# Interface changes in a minibinder against a flavodoxin-like fold protein

The target was a flavodoxin-like fold domain-containing protein from Alphaproteobacteria.

Target sequence: MRALVVTAHPLEESFNCALRRTIVQTLNDAGHEVDVCDLYAENFQPVLDAGMRSRYFDPAVNRTGVEHYVERLFAAEALILCFPVWCFGPPAILKGFMDRVLIPGVSFALGDDGRMHPNLRHIRHLVGVTTYGRSRLDAWYIGDPPRRIITRYLRWFMAKDVRVRYLPLYNLHRSDALHEARDHAPFLQRVSSEMRKLG

Starting binder sequence: SNMTKEDVEKLIKVFRKVFKELAKDDLDLEQDDSEELKLLIEEIAVLMNALGKKFGLQGEVKDLLDSLNETLEEYKRKKAQ

Predicted starting complex, target first:
Amino acid sequence: MRALVVTAHPLEESFNCALRRTIVQTLNDAGHEVDVCDLYAENFQPVLDAGMRSRYFDPAVNRTGVEHYVERLFAAEALILCFPVWCFGPPAILKGFMDRVLIPGVSFALGDDGRMHPNLRHIRHLVGVTTYGRSRLDAWYIGDPPRRIITRYLRWFMAKDVRVRYLPLYNLHRSDALHEARDHAPFLQRVSSEMRKLG
Amino acid sequence: SNMTKEDVEKLIKVFRKVFKELAKDDLDLEQDDSEELKLLIEEIAVLMNALGKKFGLQGEVKDLLDSLNETLEEYKRKKAQ
């Protein structure tokens, strides 16, 4: 199937980029078509400015500047988001992708009754692969907003039977006794295993 | 810290409730989170055993941890279906 991998980390040497490489390699080895959308590498401009906002509700003109991202979403059967959790949210560039691309006529449509209807119903797999500096308990206390963006908000746009995965690594930078070279190979293997299970 | 015995009793109630909610939410996801939920119980156990000892609530903490493990076993059974 065709998979869109959206990734958002500025440093190639980061663990997030190691996760991206593992995801892409595993999907390619399984015979999927992989579209890699590296927002930093593509110099994605995240700000929804006044002009864009004024056109926001008009599907005839609201895709200006993001048409090729919209096309990539429409071509994908699987959407995989791989990002670090910063300030208990996605990085600003990824939030900007959502603000500028997940718009009327793309992710949802407004019906004559004033109700929103999902418009990405061709997407049958949704995956979040995330890393946290904070613990699972801290994330729970805050309400774990990045998890809910994926498992509730983005899910709503997609197939009714969409298969959803959320694969977080908590405590990425937390000090244990001798953690400076902490081995995250088990998490890479878990992510690889889950990517092999995509249909 | 400024934690009281009453605060620890409240934490026991909160952890029991929220762990059930987390396990229930995770049933709707494709991945099997059994090992991740087990690790969360172990993390809670480290914290709560220390607090239980400090405030004389060892029995209540044991009941909490037994309840979390029961929830994990129910999650495993439902995931195997």

All structures and effects on binding described here came from computational prediction rather than laboratory measurement.

## 1. D32L and E43F

The predicted affinity conferred by D32L and E43F trailed far behind that of the parent sequence, here the starting design. Binder loop residue D32 had hydrogen-bonded to target R190 through its backbone, while E43 in helix 2 had only grazed target L137 and N171. The candidate could not be placed reliably on the target, leaving the cause unresolved.

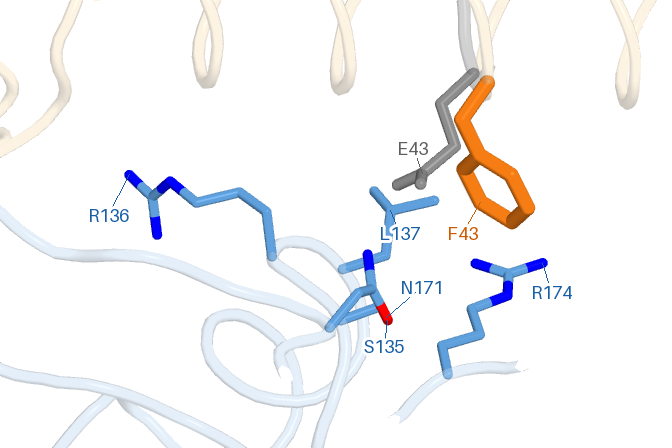
E43F overlaid on the parent pose near target R136, L137 and N171, with the old side chain gray, the new one orange and target residues blue. Dashes in these pictures mark polar contacts in a single prediction; the text follows the consensus of the predictions, so the two can differ.

## 2. V18Y and I44L

When V18Y and I44L were introduced, the computed verdict for binding was severe impairment. Binder V18 in helix 1 had rested against target W140, and I44 in helix 2 against target L137. No dependable complex emerged. The larger ring or altered branching may have disturbed this hydrophobic fit.

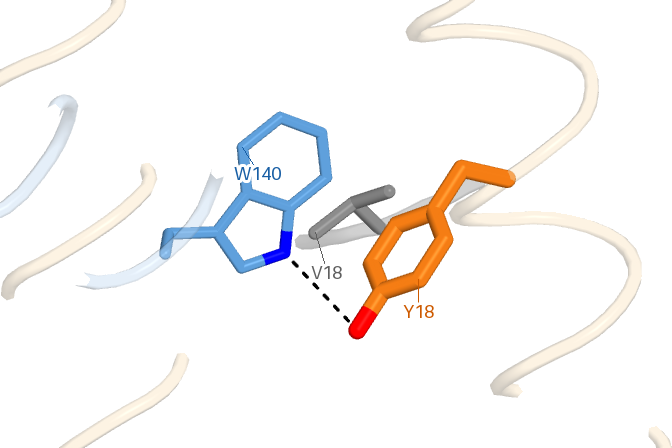
V18Y beside target W140.

## 3. F15Y and E36R

The F15Y and E36R candidate was predicted to bind far less avidly than the parent sequence. Binder F15 in helix 1 had contacted target L137, and E36 in helix 2 had formed a salt bridge with target R190. Reversing that charge plausibly caused repulsion, although the new pose was uncertain and the added tyrosine hydroxyl could also have mattered.

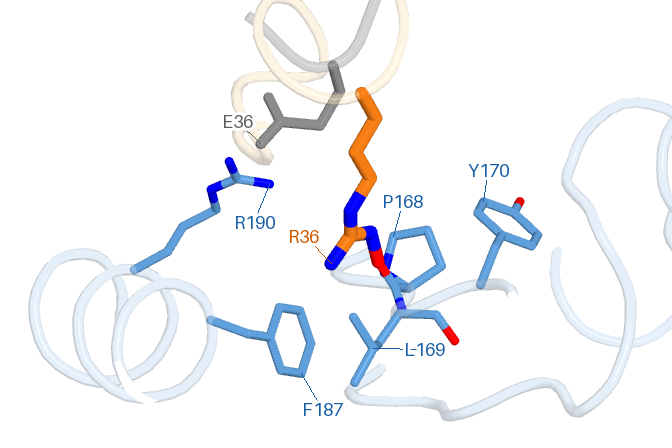
E36R near target P168, Y170 and R190.

## 4. V14L and E43F

With V14L and E43F in the binder, the complex was expected to form much less readily. In helix 1, V14 had packed against target W140, whereas binder E43 had made only marginal contact. No trustworthy pose remained. Both candidates containing E43F fared poorly, but neither isolated it.

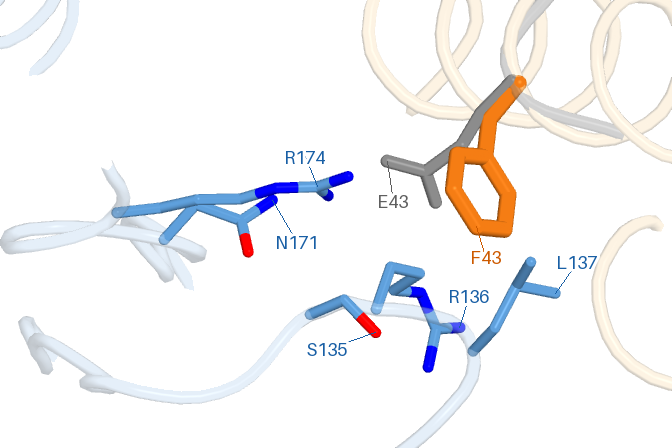
E43F overlaid on the parent pose near target L137, N171 and R174.

## 5. E30Q and Q31W

For this binder, E30Q and Q31W greatly hindered predicted binding. In the binder loop, E30 had shared a backbone hydrogen bond with target V164, and Q31 had bonded to the backbone of target Y166 while touching L167. Tryptophan may have been too bulky beside this target strand, though its placement was undetermined.

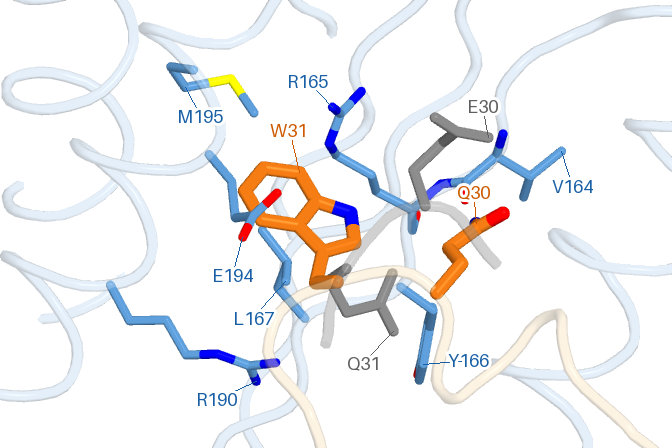
Q31W and E30Q overlaid on the parent pose along target V164 to L167.

## 6. Q31L and D33N

The modelled affinity conferred by Q31L and D33N fell far below that of the parent sequence. Leucine could not reproduce the side-chain hydrogen bond to target Y166, and asparagine lacked the charge that had paired binder loop residue D33 with target R190. Either loss could account for the absence of a well-defined complex.

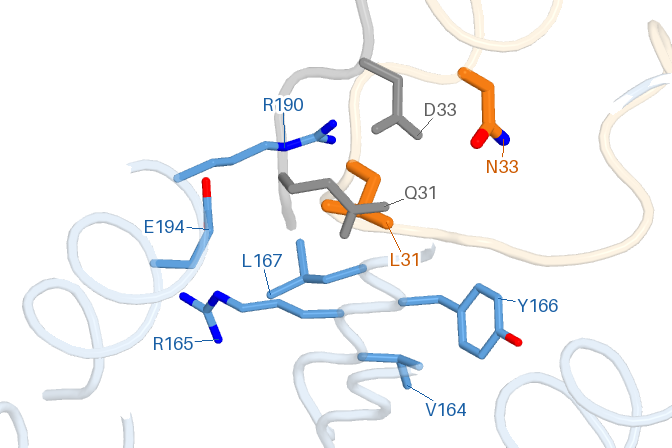
Q31L and D33N near target Y166, L167 and R190.

## 7. D28N and L29A

When D28N and L29A were introduced, the prediction was a large impairment of binding. Binder D28, at the end of helix 1, had formed a salt bridge with target R155, and loop residue L29 had lain against target T151 and V164. Charge and hydrophobic bulk were removed together, and no reliable pose was available to separate their effects.

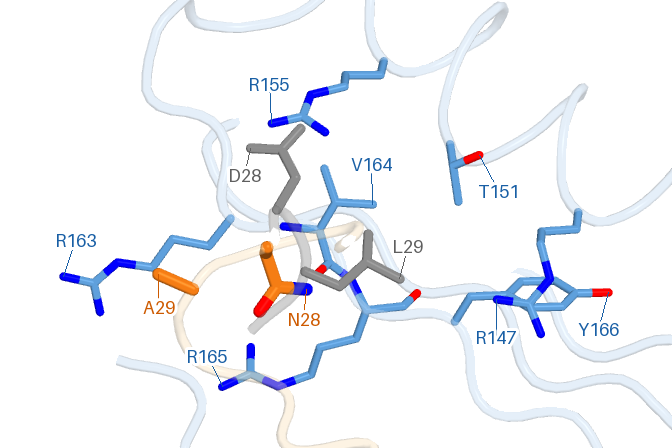
L29A and D28N overlaid on the parent pose near target T151, R155 and V164.

## 8. E30N and Q31Y

The E30N and Q31Y candidate was expected to bind much less avidly than the parent sequence. The original binder residues had run along target R163 to L167, but their replacements had no settled position. As in candidate 5, an aromatic ring may have been a poor substitute for the glutamine amide.

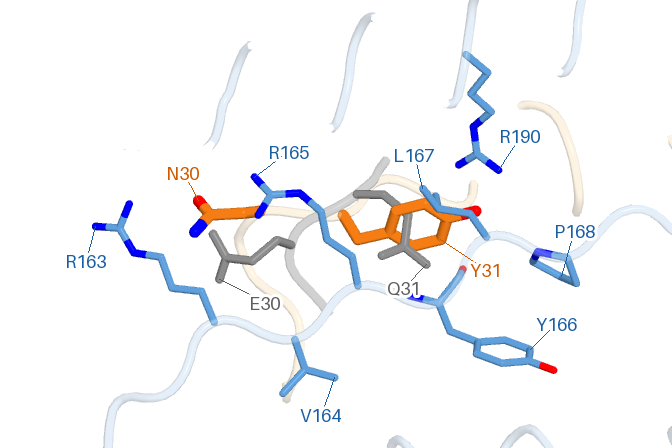
Q31Y and E30N overlaid on the parent pose along target R163 to P168.

## 9. D28Q and D32T

Once the binder carried D28Q and D32T, its complex was predicted to form far less readily. The original aspartates had engaged target R155 through a salt bridge and R190 through the binder backbone, respectively. The new contacts were uncertain, but losing negative charge may have reduced attraction to this arginine-rich surface.

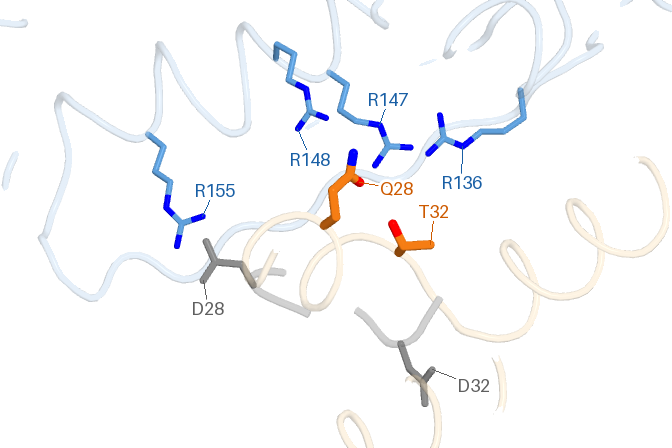
D28Q and D32T overlaid on the parent pose with target R136, R147, R148 and R155.

## 10. D26E and E30L

Together, D26E and E30L strongly hindered modelled binding. Binder D26 in helix 1 had paired with target R147, and binder E30 had lain against target R163, V164 and R165. D26E preserved charge, whereas E30L removed an acid beside arginines. That loss was a plausible cause, but no credible pose was obtained to support it.

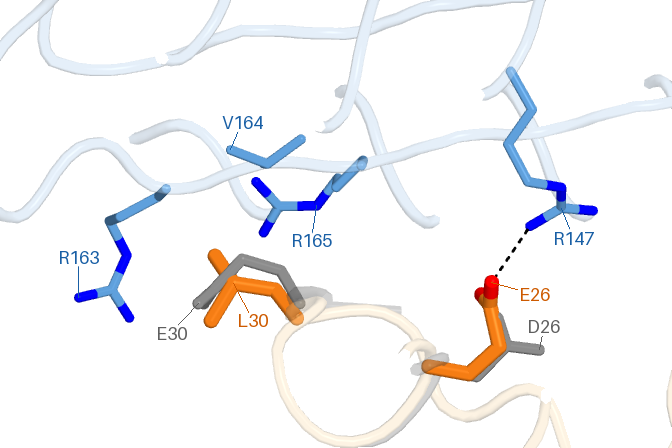
E30L and D26E with target R147, R163, V164 and R165.

## 11. F15V and E36I

The computed affinity conferred by F15V and E36I trailed that of the parent sequence by a wide margin. The changes removed the binder ring that had contacted target L137 and the carboxylate that had paired with target R190. The binder could not be positioned with confidence, possibly because both packing and charge pairing suffered.

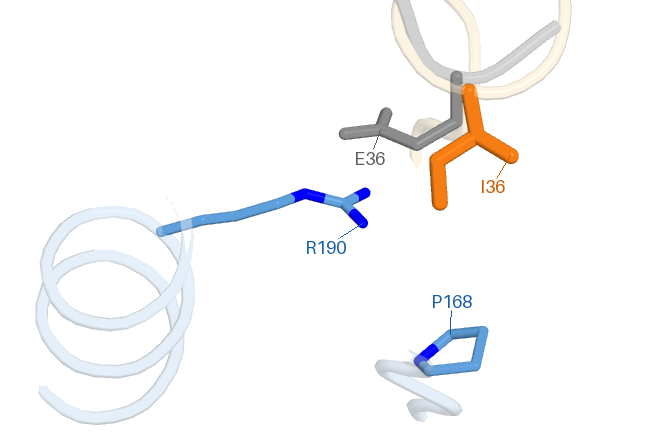
E36I overlaid on the parent pose near target P168 and R190.

## 12. E30Q and D32W

With E30Q and D32W introduced, the predicted verdict for binding was major impairment. Both binder positions had hydrogen-bonded through their backbones, to target V164 and R190 respectively. Such bonds can survive substitution, so lost charge or a distorted loop may have been responsible. The new geometry remained unresolved.

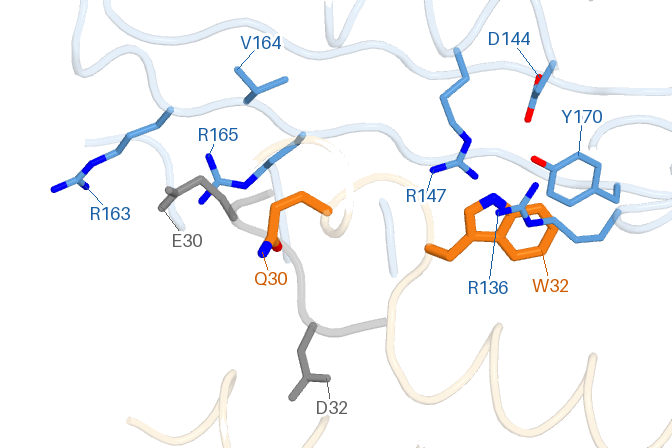
D32W and E30Q overlaid on the parent pose with target R136, V164, R165 and Y170.

## 13. D32A and E36W

The D32A and E36W candidate was modelled as binding far less avidly than the parent sequence. Both binder acids had contacted target R190, and uncharged, hydrophobic replacements presumably suited that region poorly. No convincing complex was found, and the starting design remained the parent sequence.

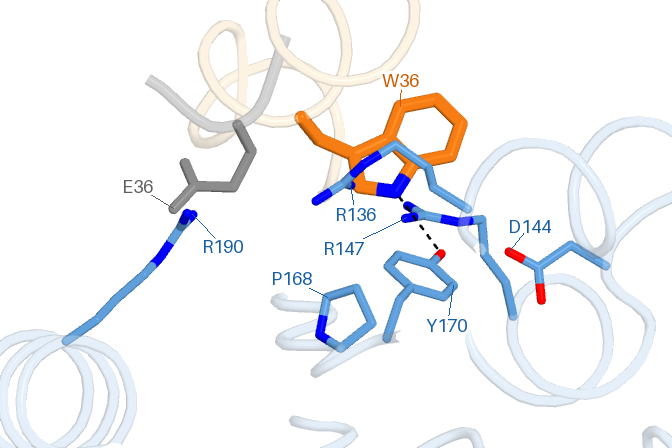
E36W among target R136, P168, Y170 and R190.

## 14. V14R and L22Y

After the binder underwent V14R and L22Y, its complex was predicted to form far more readily. Both helix 1 positions had packed against target W140. Binder Y22 retained that contact and added packing and a hydrogen bond with target R147, while binder R14 only brushed target Y141. Tyrosine's ring and hydroxyl plausibly suited this mixed aromatic and polar patch, although neither change was tested alone.

Elsewhere, binder E36 switched its salt bridge from target R190 to R136. Binder F15 and L39 gained contacts with target Y141 and R136 respectively, and binder D28 lost its bridge to target R155. Both changes were carried forward.

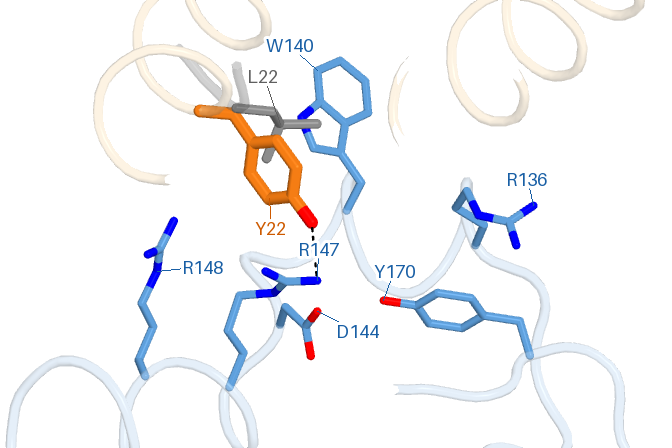
L22Y near target W140, D144 and R147.

## 15. L11M and D25E

For this binder, L11M and D25E in helix 1 helped predicted binding. Binder L11 had skimmed target Y141, and M11 made no persistent target contact. Binder E25 kept the salt bridges that aspartate had formed with target R148 and R152. Its extra length may have eased their geometry, but the contacts did not explain the gain. Both changes entered the parent sequence.

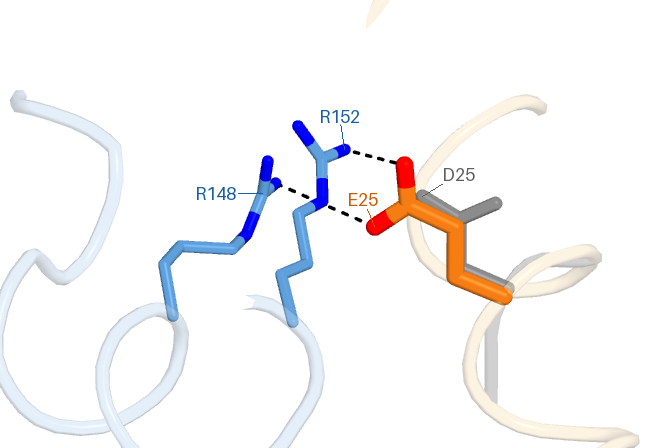
D25E with target R148 and R152.

## 16. R14E and F19I

The predicted affinity conferred by R14E and F19I lay far below that of the parent sequence. In the parent's helix 1, R14 now hydrogen-bonded to the backbone of target Y141, and F19 leaned on target W140. Neither replacement held a steady contact, and glutamate could not donate the bond that arginine had made.

Binder F15 shifted from target Y141 to L137, and binder Y22 gained contact with target R148. Binder I44 and L47 lost their packing against target W140 and L137 respectively, suggesting a looser hydrophobic interface. The changes were not kept.

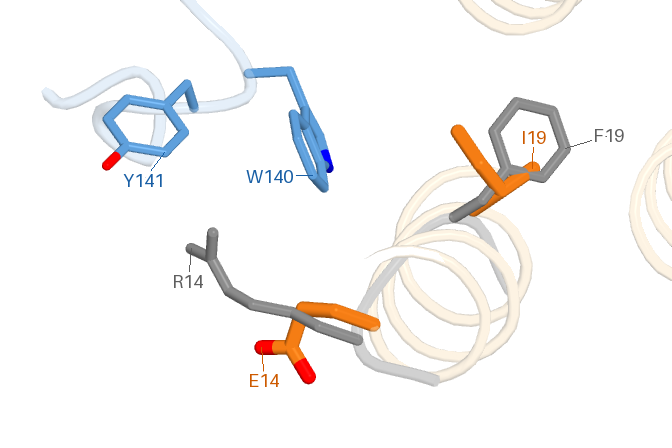
R14E and F19I near target W140 and Y141.

## 17. V18G and D26L

When V18G and D26L were introduced, the computed verdict for binding was improvement. In helix 1, glycine reduced the packing against target W140 to a light touch, and leucine gave up the salt bridge to target R147. Binder R14 gained packing against target Y141. Removing the valine side chain may have let the helix settle differently, but the local losses offered no direct explanation. Both changes were retained.

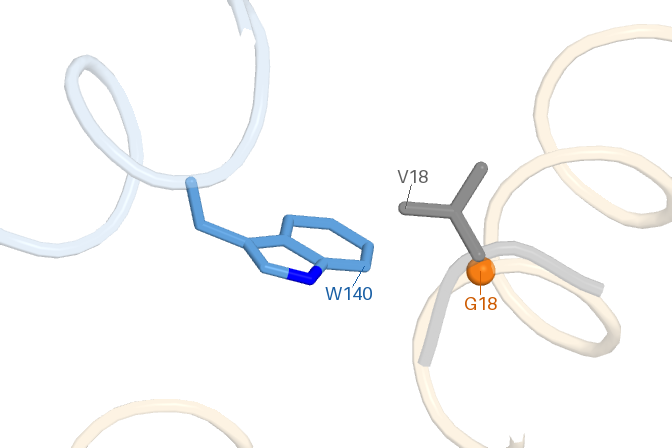
V18G beside target W140.

## 18. F19I and L40D

The F19I and L40D candidate was predicted to bind much less avidly than the parent sequence. Binder position 19 only grazed target W140 before and after. In helix 2, L40 had packed against target R136, L137 and W140, whereas D40 contacted only R136, forming a salt bridge.

Binder E36 moved its bridge from target R136 back to R190, and binder F15 and Y22 lost their packing against target Y141 and W140 respectively. A charge beside this hydrophobic patch was probably costly, although F19I, also present in candidate 16, may have contributed. Neither change was kept.

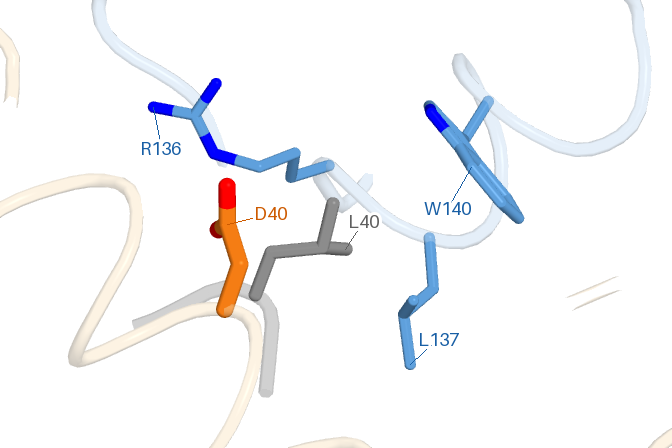
L40D with target R136, L137 and W140.

## Final design and target preferences

Candidate 17 was the best overall, with predicted binding far better than that of the starting design. It carried L11M, V14R, V18G, L22Y, D25E and D26L.

Final binder sequence: SNMTKEDVEKMIKRFRKGFKEYAKELLDLEQDDSEELKLLIEEIAVLMNALGKKFGLQGEVKDLLDSLNETLEEYKRKKAQ

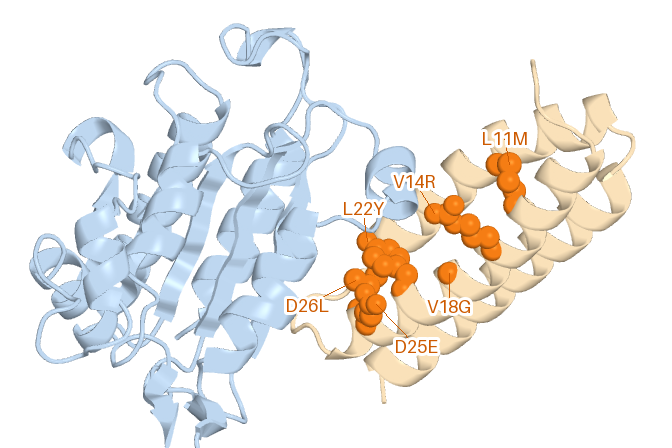
The final complex, with the target pale blue, the binder pale orange and side chains that differ from the start as orange spheres.

The predictions favored hydrophobic coverage of target L137, W140 and Y141, supplied by binder F15, Y22, L40, I44 and L47. At the edge of that patch they favored side chains able both to pack and to hydrogen-bond: binder Y22 against target R147, and binder R14 against target Y141.

Acids matched several surrounding arginines, with binder E25 facing target R148 and R152, binder D33 facing target R190, and binder E36 and E43 facing target R136. Along the target strand from R163 to L167, the preferred binder loop kept hydrophobic L29, acidic E30 and the Q31 amide, followed by D32.

Because changes came in pairs, preferences at single positions remained inferences. The predictions argued against removing the binder loop's acids, placing aromatic or aliphatic residues at position 31, replacing F15, F19, E36 or E43, and putting an acid at position 14 or 40. They did not require every salt bridge, since those from binder positions 26 and 28 were lost in candidates with better predicted binding.